Scientist: The target is a BLUF domain-containing protein from Aquimarina: MSKLSCAIYISKENISFTNESIIDLVDIARKANQIHQITGFIYYRQQYFLQYIEGHPDEVKQLLKQLEKDSRHTIINYFIDDQLEQRRFVEWRMGRLDNDKLIQIKFEDVILDYLYWIKKYTKANHSTNDFKNTWSMVDKLASFRNKGITIDS

The starting minibinder is: MTKEQKKIIKILFDQFVKVKENRGTPEYEAARAEFIRLIEKYTPILGMTLITDFFQVLLEYVENN

The predicted pose of the binder on its target:
């Protein structure tokens, strides 16, 4: 009965984020999301953000409006699903740029590249297959991250 | 897949592996940029469906390697 909403987007920075400003952004987002019961992740690499949010529909909608108005970035591509049955990320997570010194290709990198590539070949609307494939990738990421990868502090 | 498509998929996958092999090296970012360039180059030839399937295979590879 109480369906959830989720959204994923990629965006390009309009200002230069430092490691410190990313840490500050994450801390502010964690506190706000805890109050609004929003879970998900934010990932930053090479001037691009990949962010996934999930929660109650009205809260997700309001956060998306705030993210669209945020002049520090411009959203390039996004998908929204209002029929989410259960959360993919029970606790908030973020891949950090300073942790990119692990220097492996992460699920987030593949998803970011996919969403960027889809944008180049999409005109007005994403196809049903683009929608299904996007959420299939997010499902795989959630399964991988939930199998014992701890949240960086 | 045709022989040409299989050859291109191998080129893409070999470059993805090269990106993974260059982790921890100065060449990592260049290898990743080349991977993106190749994906964009071959999209008109392979089509959206095959490239999408390729991304799904990459996710499985990352999970297991």
């Amino acid at each position: 009965m109480s369906k959830l909403s989720c959204a994923i987007y990629i965006s390009k920075e309009n200002i230069s984020f430092t490691n410190e400003s990313i840490i500050d952004l994450v801390d502010i987002a964690r506190k706000a999301n805890q109050i609004h019961q929003i879970t998900g992740f934010i990932y930053y690499r090479q001037q691009y953000f990949l962010q996934y949010i999930e929660g109650h529909p009205d809260e997700v909608k309001q956060l998306l409006k705030q993210l669209e108005k945020d002049s520090r970035h411009t959203i390039i591509n996004y998908f929204i699903d209002d029929q989410l049955e259960q959360r993919r990320f029970v606790e908030w997570r973020m891949g950090r740029l300073d942790n990119d010194k692990l220097i492996q290709i992460k699920f987030e990198d593949v998803i970011l590249d996919y969403l960027y590539w889809i944008k180049k070949y999409t005109k007005a609307n994403h196809s049903t297959n683009d929608f299904k494939n996007t959420w299939s990738m997010v499902d795989k990421l959630a399964s991988f991250r939930n199998k014992g990868i701890t949240i960086d502090s | 897949m045709t022989k040409e498509q299989k050859k291109i998929i191998k080129i893409l996958f070999d470059q993805f592996v090269k990106v993974k092999e260059n982790r921890g090296t100065p060449e990592y970012e260049a290898a990743r940029a080349e991977f993106i360039r190749l994906i964009e180059k071959y999209t008109p030839i392979l089509g959206m469906t095959l490239i999408t399937d390729f991304f799904q295979v990459l996710l499985e590879y990352v999970e297991n390697n």

Colleague: All structures and binding effects here are computed estimates, not measurements.

Scientist: How does the K20E+L59R candidate compare with the starting design in affinity?

Colleague: It is predicted to fall far short. Originally, binder K20 grazes target I105, while L59, in helix 3, nestles among target F107, V110, M137 and K140. The candidate cannot be placed reliably, but arginine plausibly suits neither that greasy patch nor its lysine.

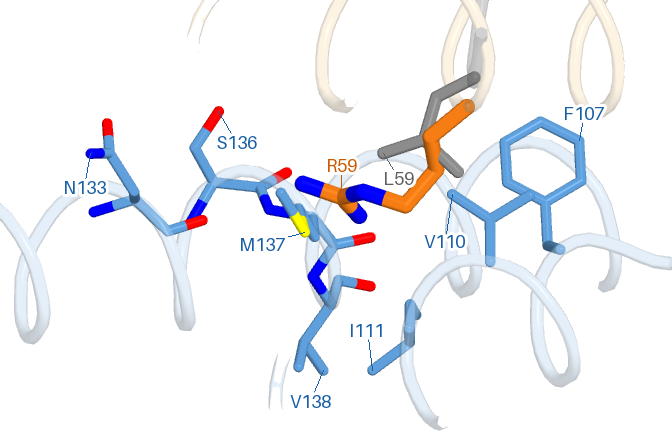
L59R overlaid on the earlier pose, with the old side chain gray, the new orange, and target residues including F107, V110 and M137 blue. Here and below, any dashes link polar atoms that lie close in one sampled model; the text goes by what most predictions agree on, which may be fewer bonds.

Scientist: What does R23K+L59H do to affinity?

Colleague: Reduces it sharply, in the prediction, leaving the binding geometry uncertain. The binder's loop residue R23 originally rests against target I103 and Q104. Lysine keeps its charge, so polar histidine at 59 seems the likelier culprit.

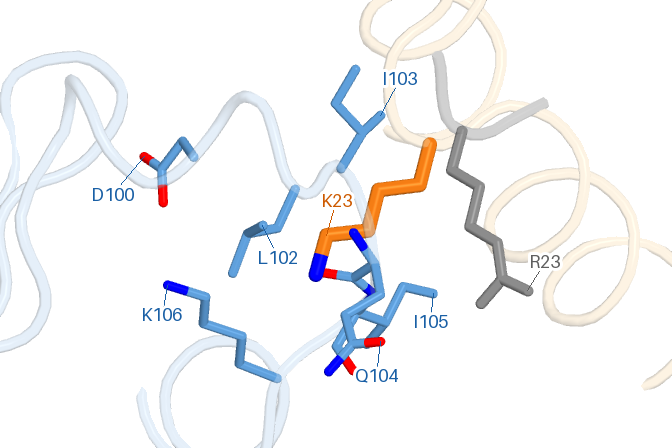
R23K overlaid on the earlier pose, near target I103, Q104 and I105.

Scientist: Verdict on F16M+E40F?

Colleague: Strongly detrimental to predicted binding, with no dependable placement. Binder F16, in helix 1, originally touches target I105, and E40, in helix 2, forms a salt bridge with target K120. Phenylalanine cannot make that bridge, though either mutation could be responsible.

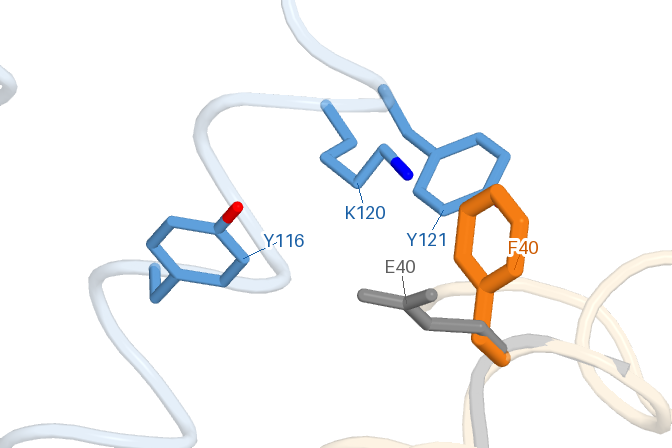
E40F overlaid on the earlier pose, near target Y116, K120 and Y121.

Scientist: How does R23K+I51V compare with the start?

Colleague: Its predicted affinity is far lower, and its position unresolved. Binder I51, in helix 3, originally leans on target W117. Shorter valine may reach that ring poorly, but the loop mutation could also contribute.

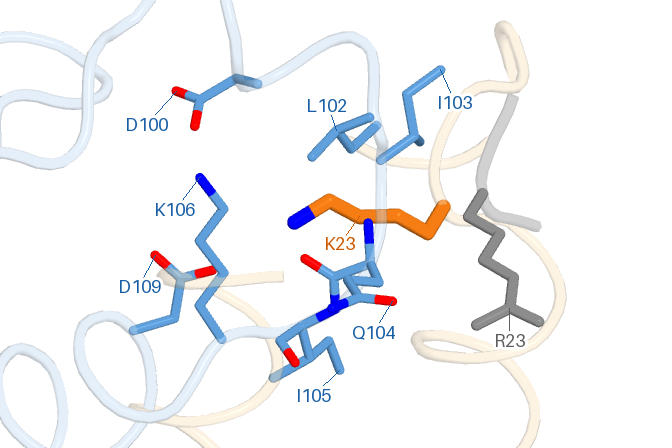
R23K overlaid on the earlier pose, near target I103, Q104 and D109.

Scientist: What does F55M+L59S do to affinity?

Colleague: It is expected to lower it greatly. Binder F55, in helix 3, originally lies against target D113, Y114 and W117. The new contacts are uncertain, but losing both this ring and the leucine probably strips away much nonpolar contact.

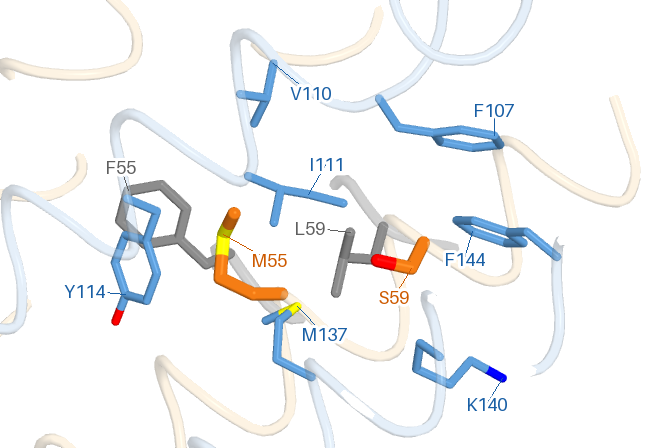
F55M+L59S with target F107, V110, Y114 and M137.

Scientist: Verdict on T43I?

Colleague: Detrimental, as modelled. Binder T43, in helix 2, touches target W117 and Y121 and hydrogen-bonds to W117. Isoleucine lacks the hydroxyl, which may explain the decline, although no trustworthy complex emerges.

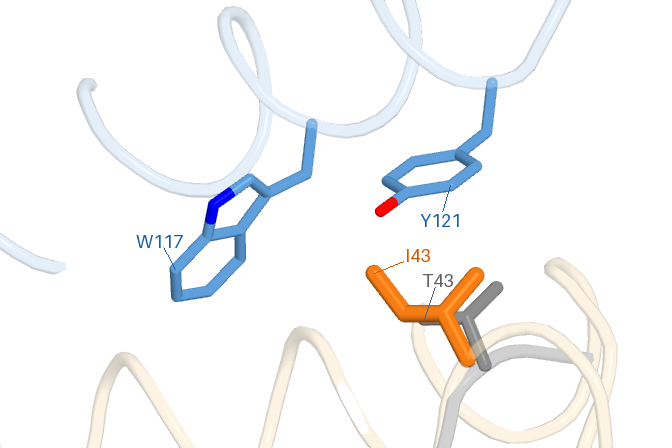
T43I with target W117 and Y121.

Scientist: How does I51T+Q56M measure up?

Colleague: Far below the start in predicted affinity, without a reliable placement. Binder Q56, in helix 3, originally touches target M137 and hydrogen-bonds to K140. Methionine would forfeit that bond, while threonine at 51 offers target W117 less nonpolar surface.

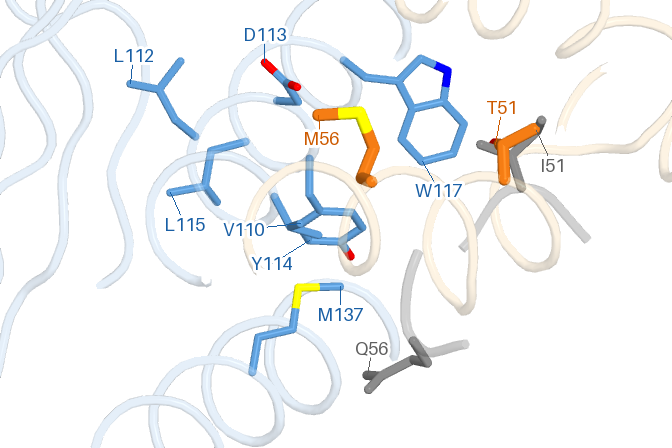
I51T+Q56M overlaid on the earlier pose, near target Y114, W117 and M137.

Scientist: What does T52G+F55A do to affinity?

Colleague: Reduces it, by prediction. Binder T52 originally meets target Y114 and N133. Trimming it along with F55 presumably uncovers Y114, and glycine may loosen helix 3, but the resulting arrangement is unclear.

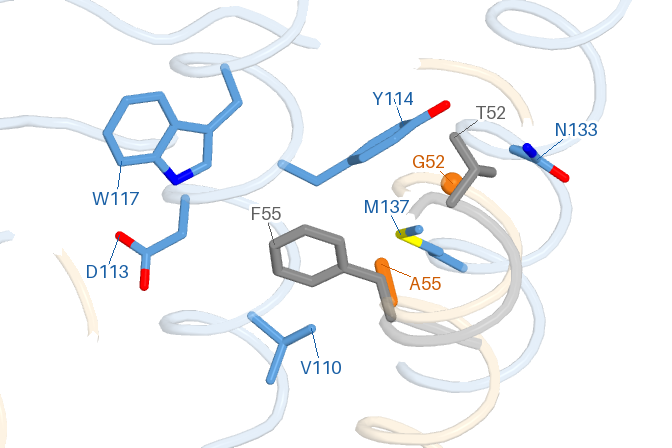
T52G+F55A with target Y114, W117 and N133.

Scientist: Verdict on R23M+L59F?

Colleague: Detrimental to computed binding, so the start remains the best design so far. Methionine removes the binder's charge beside target I103 and Q104. Phenylalanine keeps 59 nonpolar but may fit poorly between target F107 and M137. Without a dependable structure, that is conjecture.

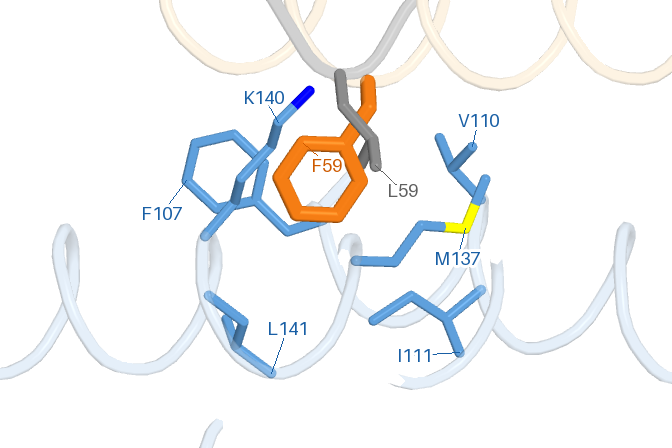
L59F with target F107, V110, M137 and K140.

Scientist: How does R23F+R32H compare with the best design so far?

Colleague: It is predicted to outperform it, and both mutations carry forward. Binder F23 keeps the contacts with target I103 and Q104 and adds nonpolar I105. In helix 2, binder R32 touches target D109 and forms a salt bridge with D113, but sits near the target's positive R45. H32 instead hydrogen-bonds to D113. Better packing, less repulsion or both could explain the gain.

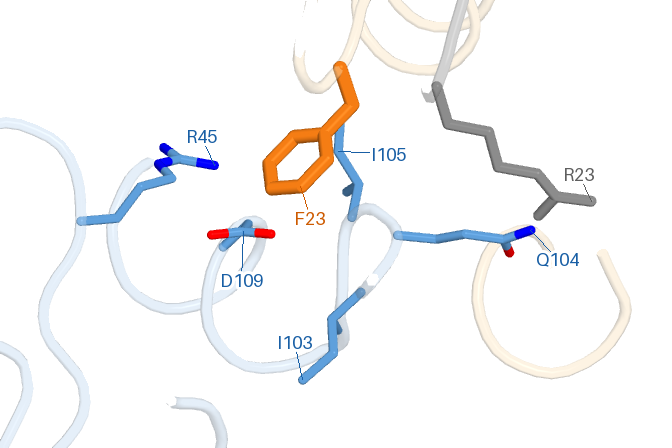
R23F with target I103, Q104 and I105.

Scientist: What does adding T43I+I51Y do to affinity?

Colleague: Cuts it severely, in the prediction, and the placement becomes doubtful. Both original binder residues touch target W117. Isoleucine cannot keep the hydrogen bond, and bulky tyrosine may crowd the ring.

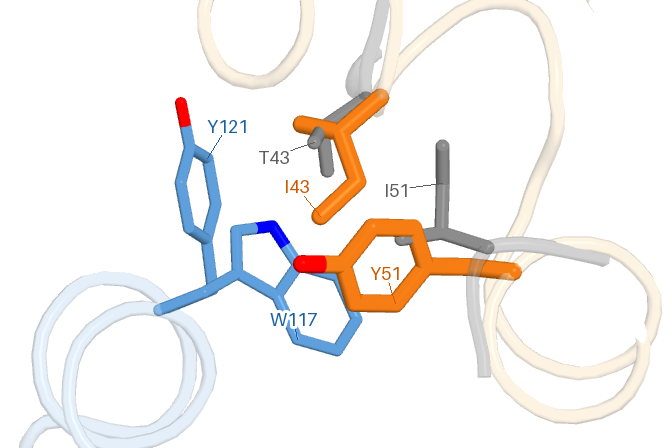
T43I+I51Y overlaid on the earlier pose, near target W117 and Y121.

Scientist: Verdict on K20L+H32F?

Colleague: Highly detrimental to expected binding, with no credible complex. Binder K20, in helix 1, rests on target I105, which leucine could plausibly do too. Phenylalanine cannot reproduce the hydrogen bond from binder H32 to target D113, making it the stronger suspect.

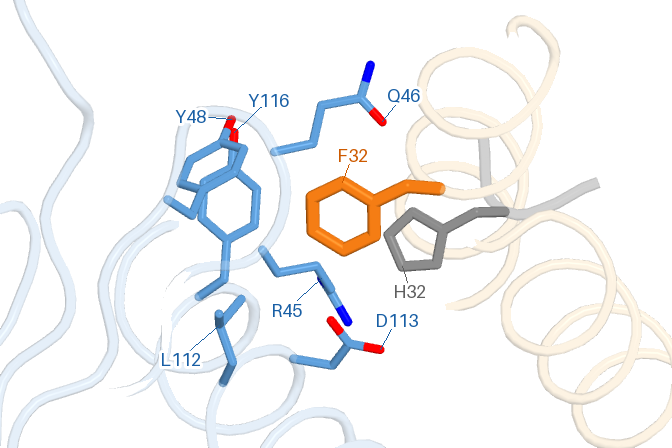
H32F with target R45, Q46 and D113.

Scientist: How does M48K compare with the best design so far?

Colleague: Its predicted affinity is far higher, and the mutation is kept. Binder M48, in helix 3, touches target W117 and Y121. Lysine still lies along W117 and gains a salt bridge with target D130. That pairing apparently outweighs losing the Y121 contact and the one between binder E63 and target F144.

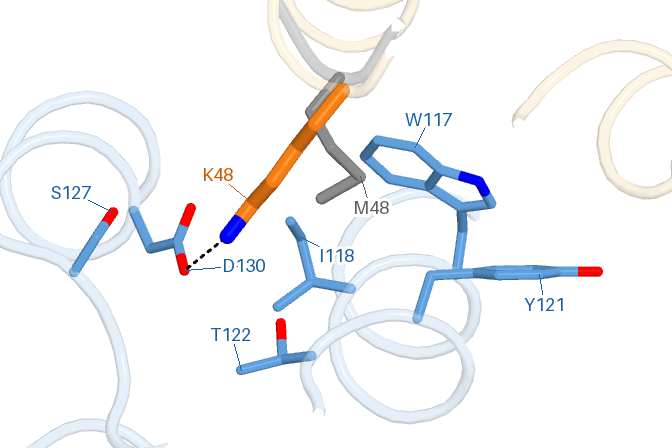
M48K with target W117, Y121 and D130.

Scientist: What does K20S do to affinity?

Colleague: Leaves it about the same, as computed, so K20 stays. Serine also touches target I105. Binder E29 loses its hydrogen bond to target Q46, and binder E60 its salt bridge to target K140, suggesting these links are dispensable here.

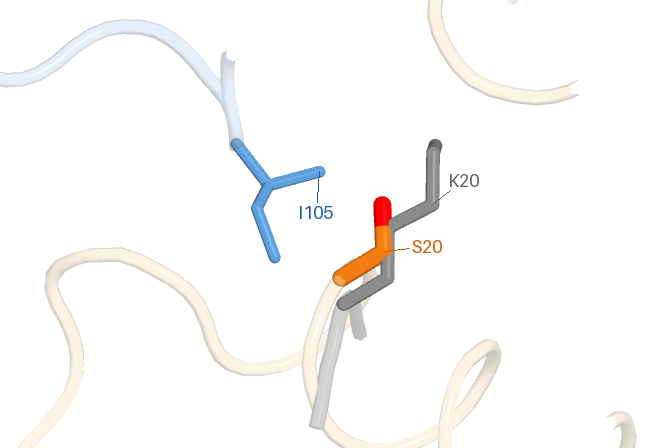
K20S with target I105.

Scientist: Verdict on E29Q+T43I?

Colleague: Very detrimental to predicted binding. In helix 2, binder Q29 only brushes target Q46, where glutamate makes a hydrogen bond. I43 still touches target W117 and Y121 but loses its hydrogen bond too. Binder F23, I36 and L59 also lose contact with target I105, D113 and K140, respectively. T43I is unfavorable alone, so it probably contributes.

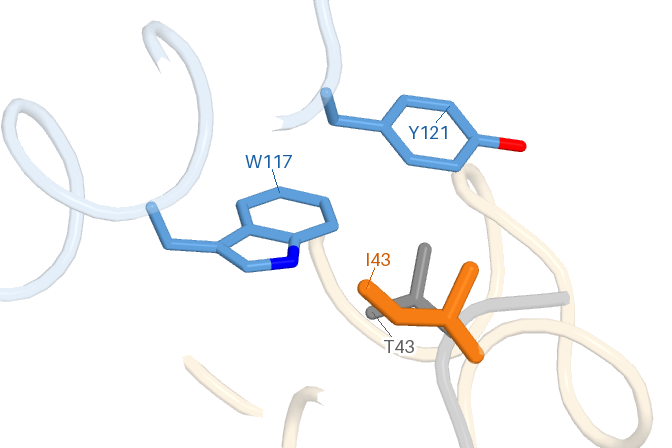
T43I with target W117 and Y121.

Scientist: How does E29R+F55H compare with the best design so far?

Colleague: It falls far short in modelled affinity. Binder R29 touches target Q46 without the hydrogen bond, and H55 keeps target Y114 and W117 but loses D113. Binder F23 also parts from target Q104 and I105, and H32 no longer rests against D113, suggesting a wider loosening.

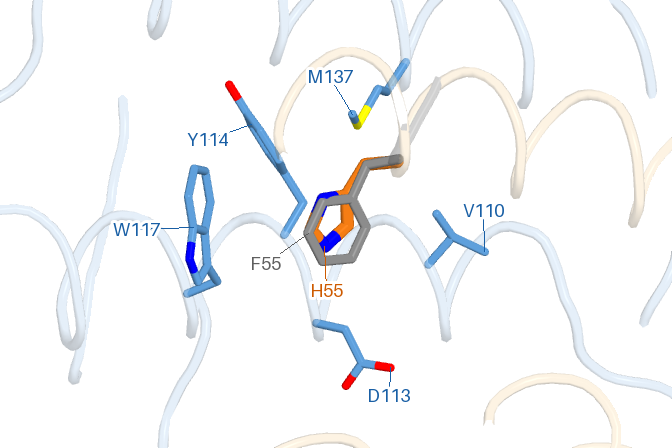
F55H with target D113, Y114 and W117.

Scientist: Which design comes out best overall?

Colleague: The one carrying R23F+R32H+M48K, predicted to bind far better than the start, with a confidently modelled interface: MTKEQKKIIKILFDQFVKVKENFGTPEYEAAHAEFIRLIEKYTPILGKTLITDFFQVLLEYVENN

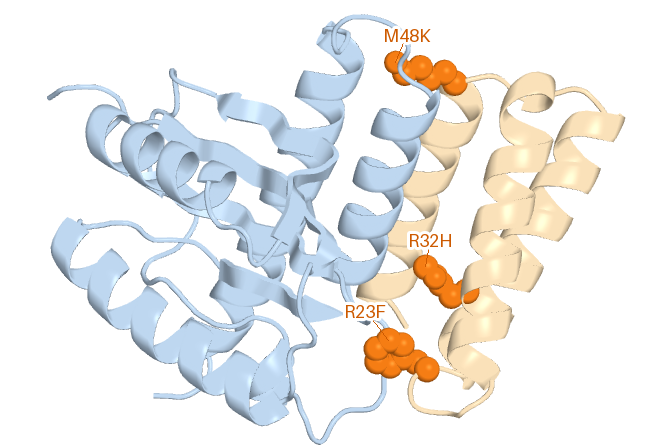
The final complex, with the target pale blue, the binder pale orange and R23F+R32H+M48K as orange spheres.

Scientist: What does this target want from a binder?

Colleague: The predictions favor a nonpolar core with well-placed polar partners. Binder L59 sits among target F107, V110 and M137, binder F55 covers target Y114 and W117, and binder I39 and I51 also meet W117. Single mutations give the clearest guidance: lysine at 48 to reach target D130, and threonine at 43 to hydrogen-bond with W117. Phenylalanine at 23, against target I103 to I105, and histidine at 32, bonded to target D113, are favored as a pair. Position 20 tolerates serine.

The predictions discourage isoleucine at 43. More tentatively, since these mutations come in pairs, they argue against charged, polar or aromatic residues at 59, against replacing I51 or F55, and against nonpolar residues at 32, 40 and 56, where the target offers the charged D113, K120 and K140.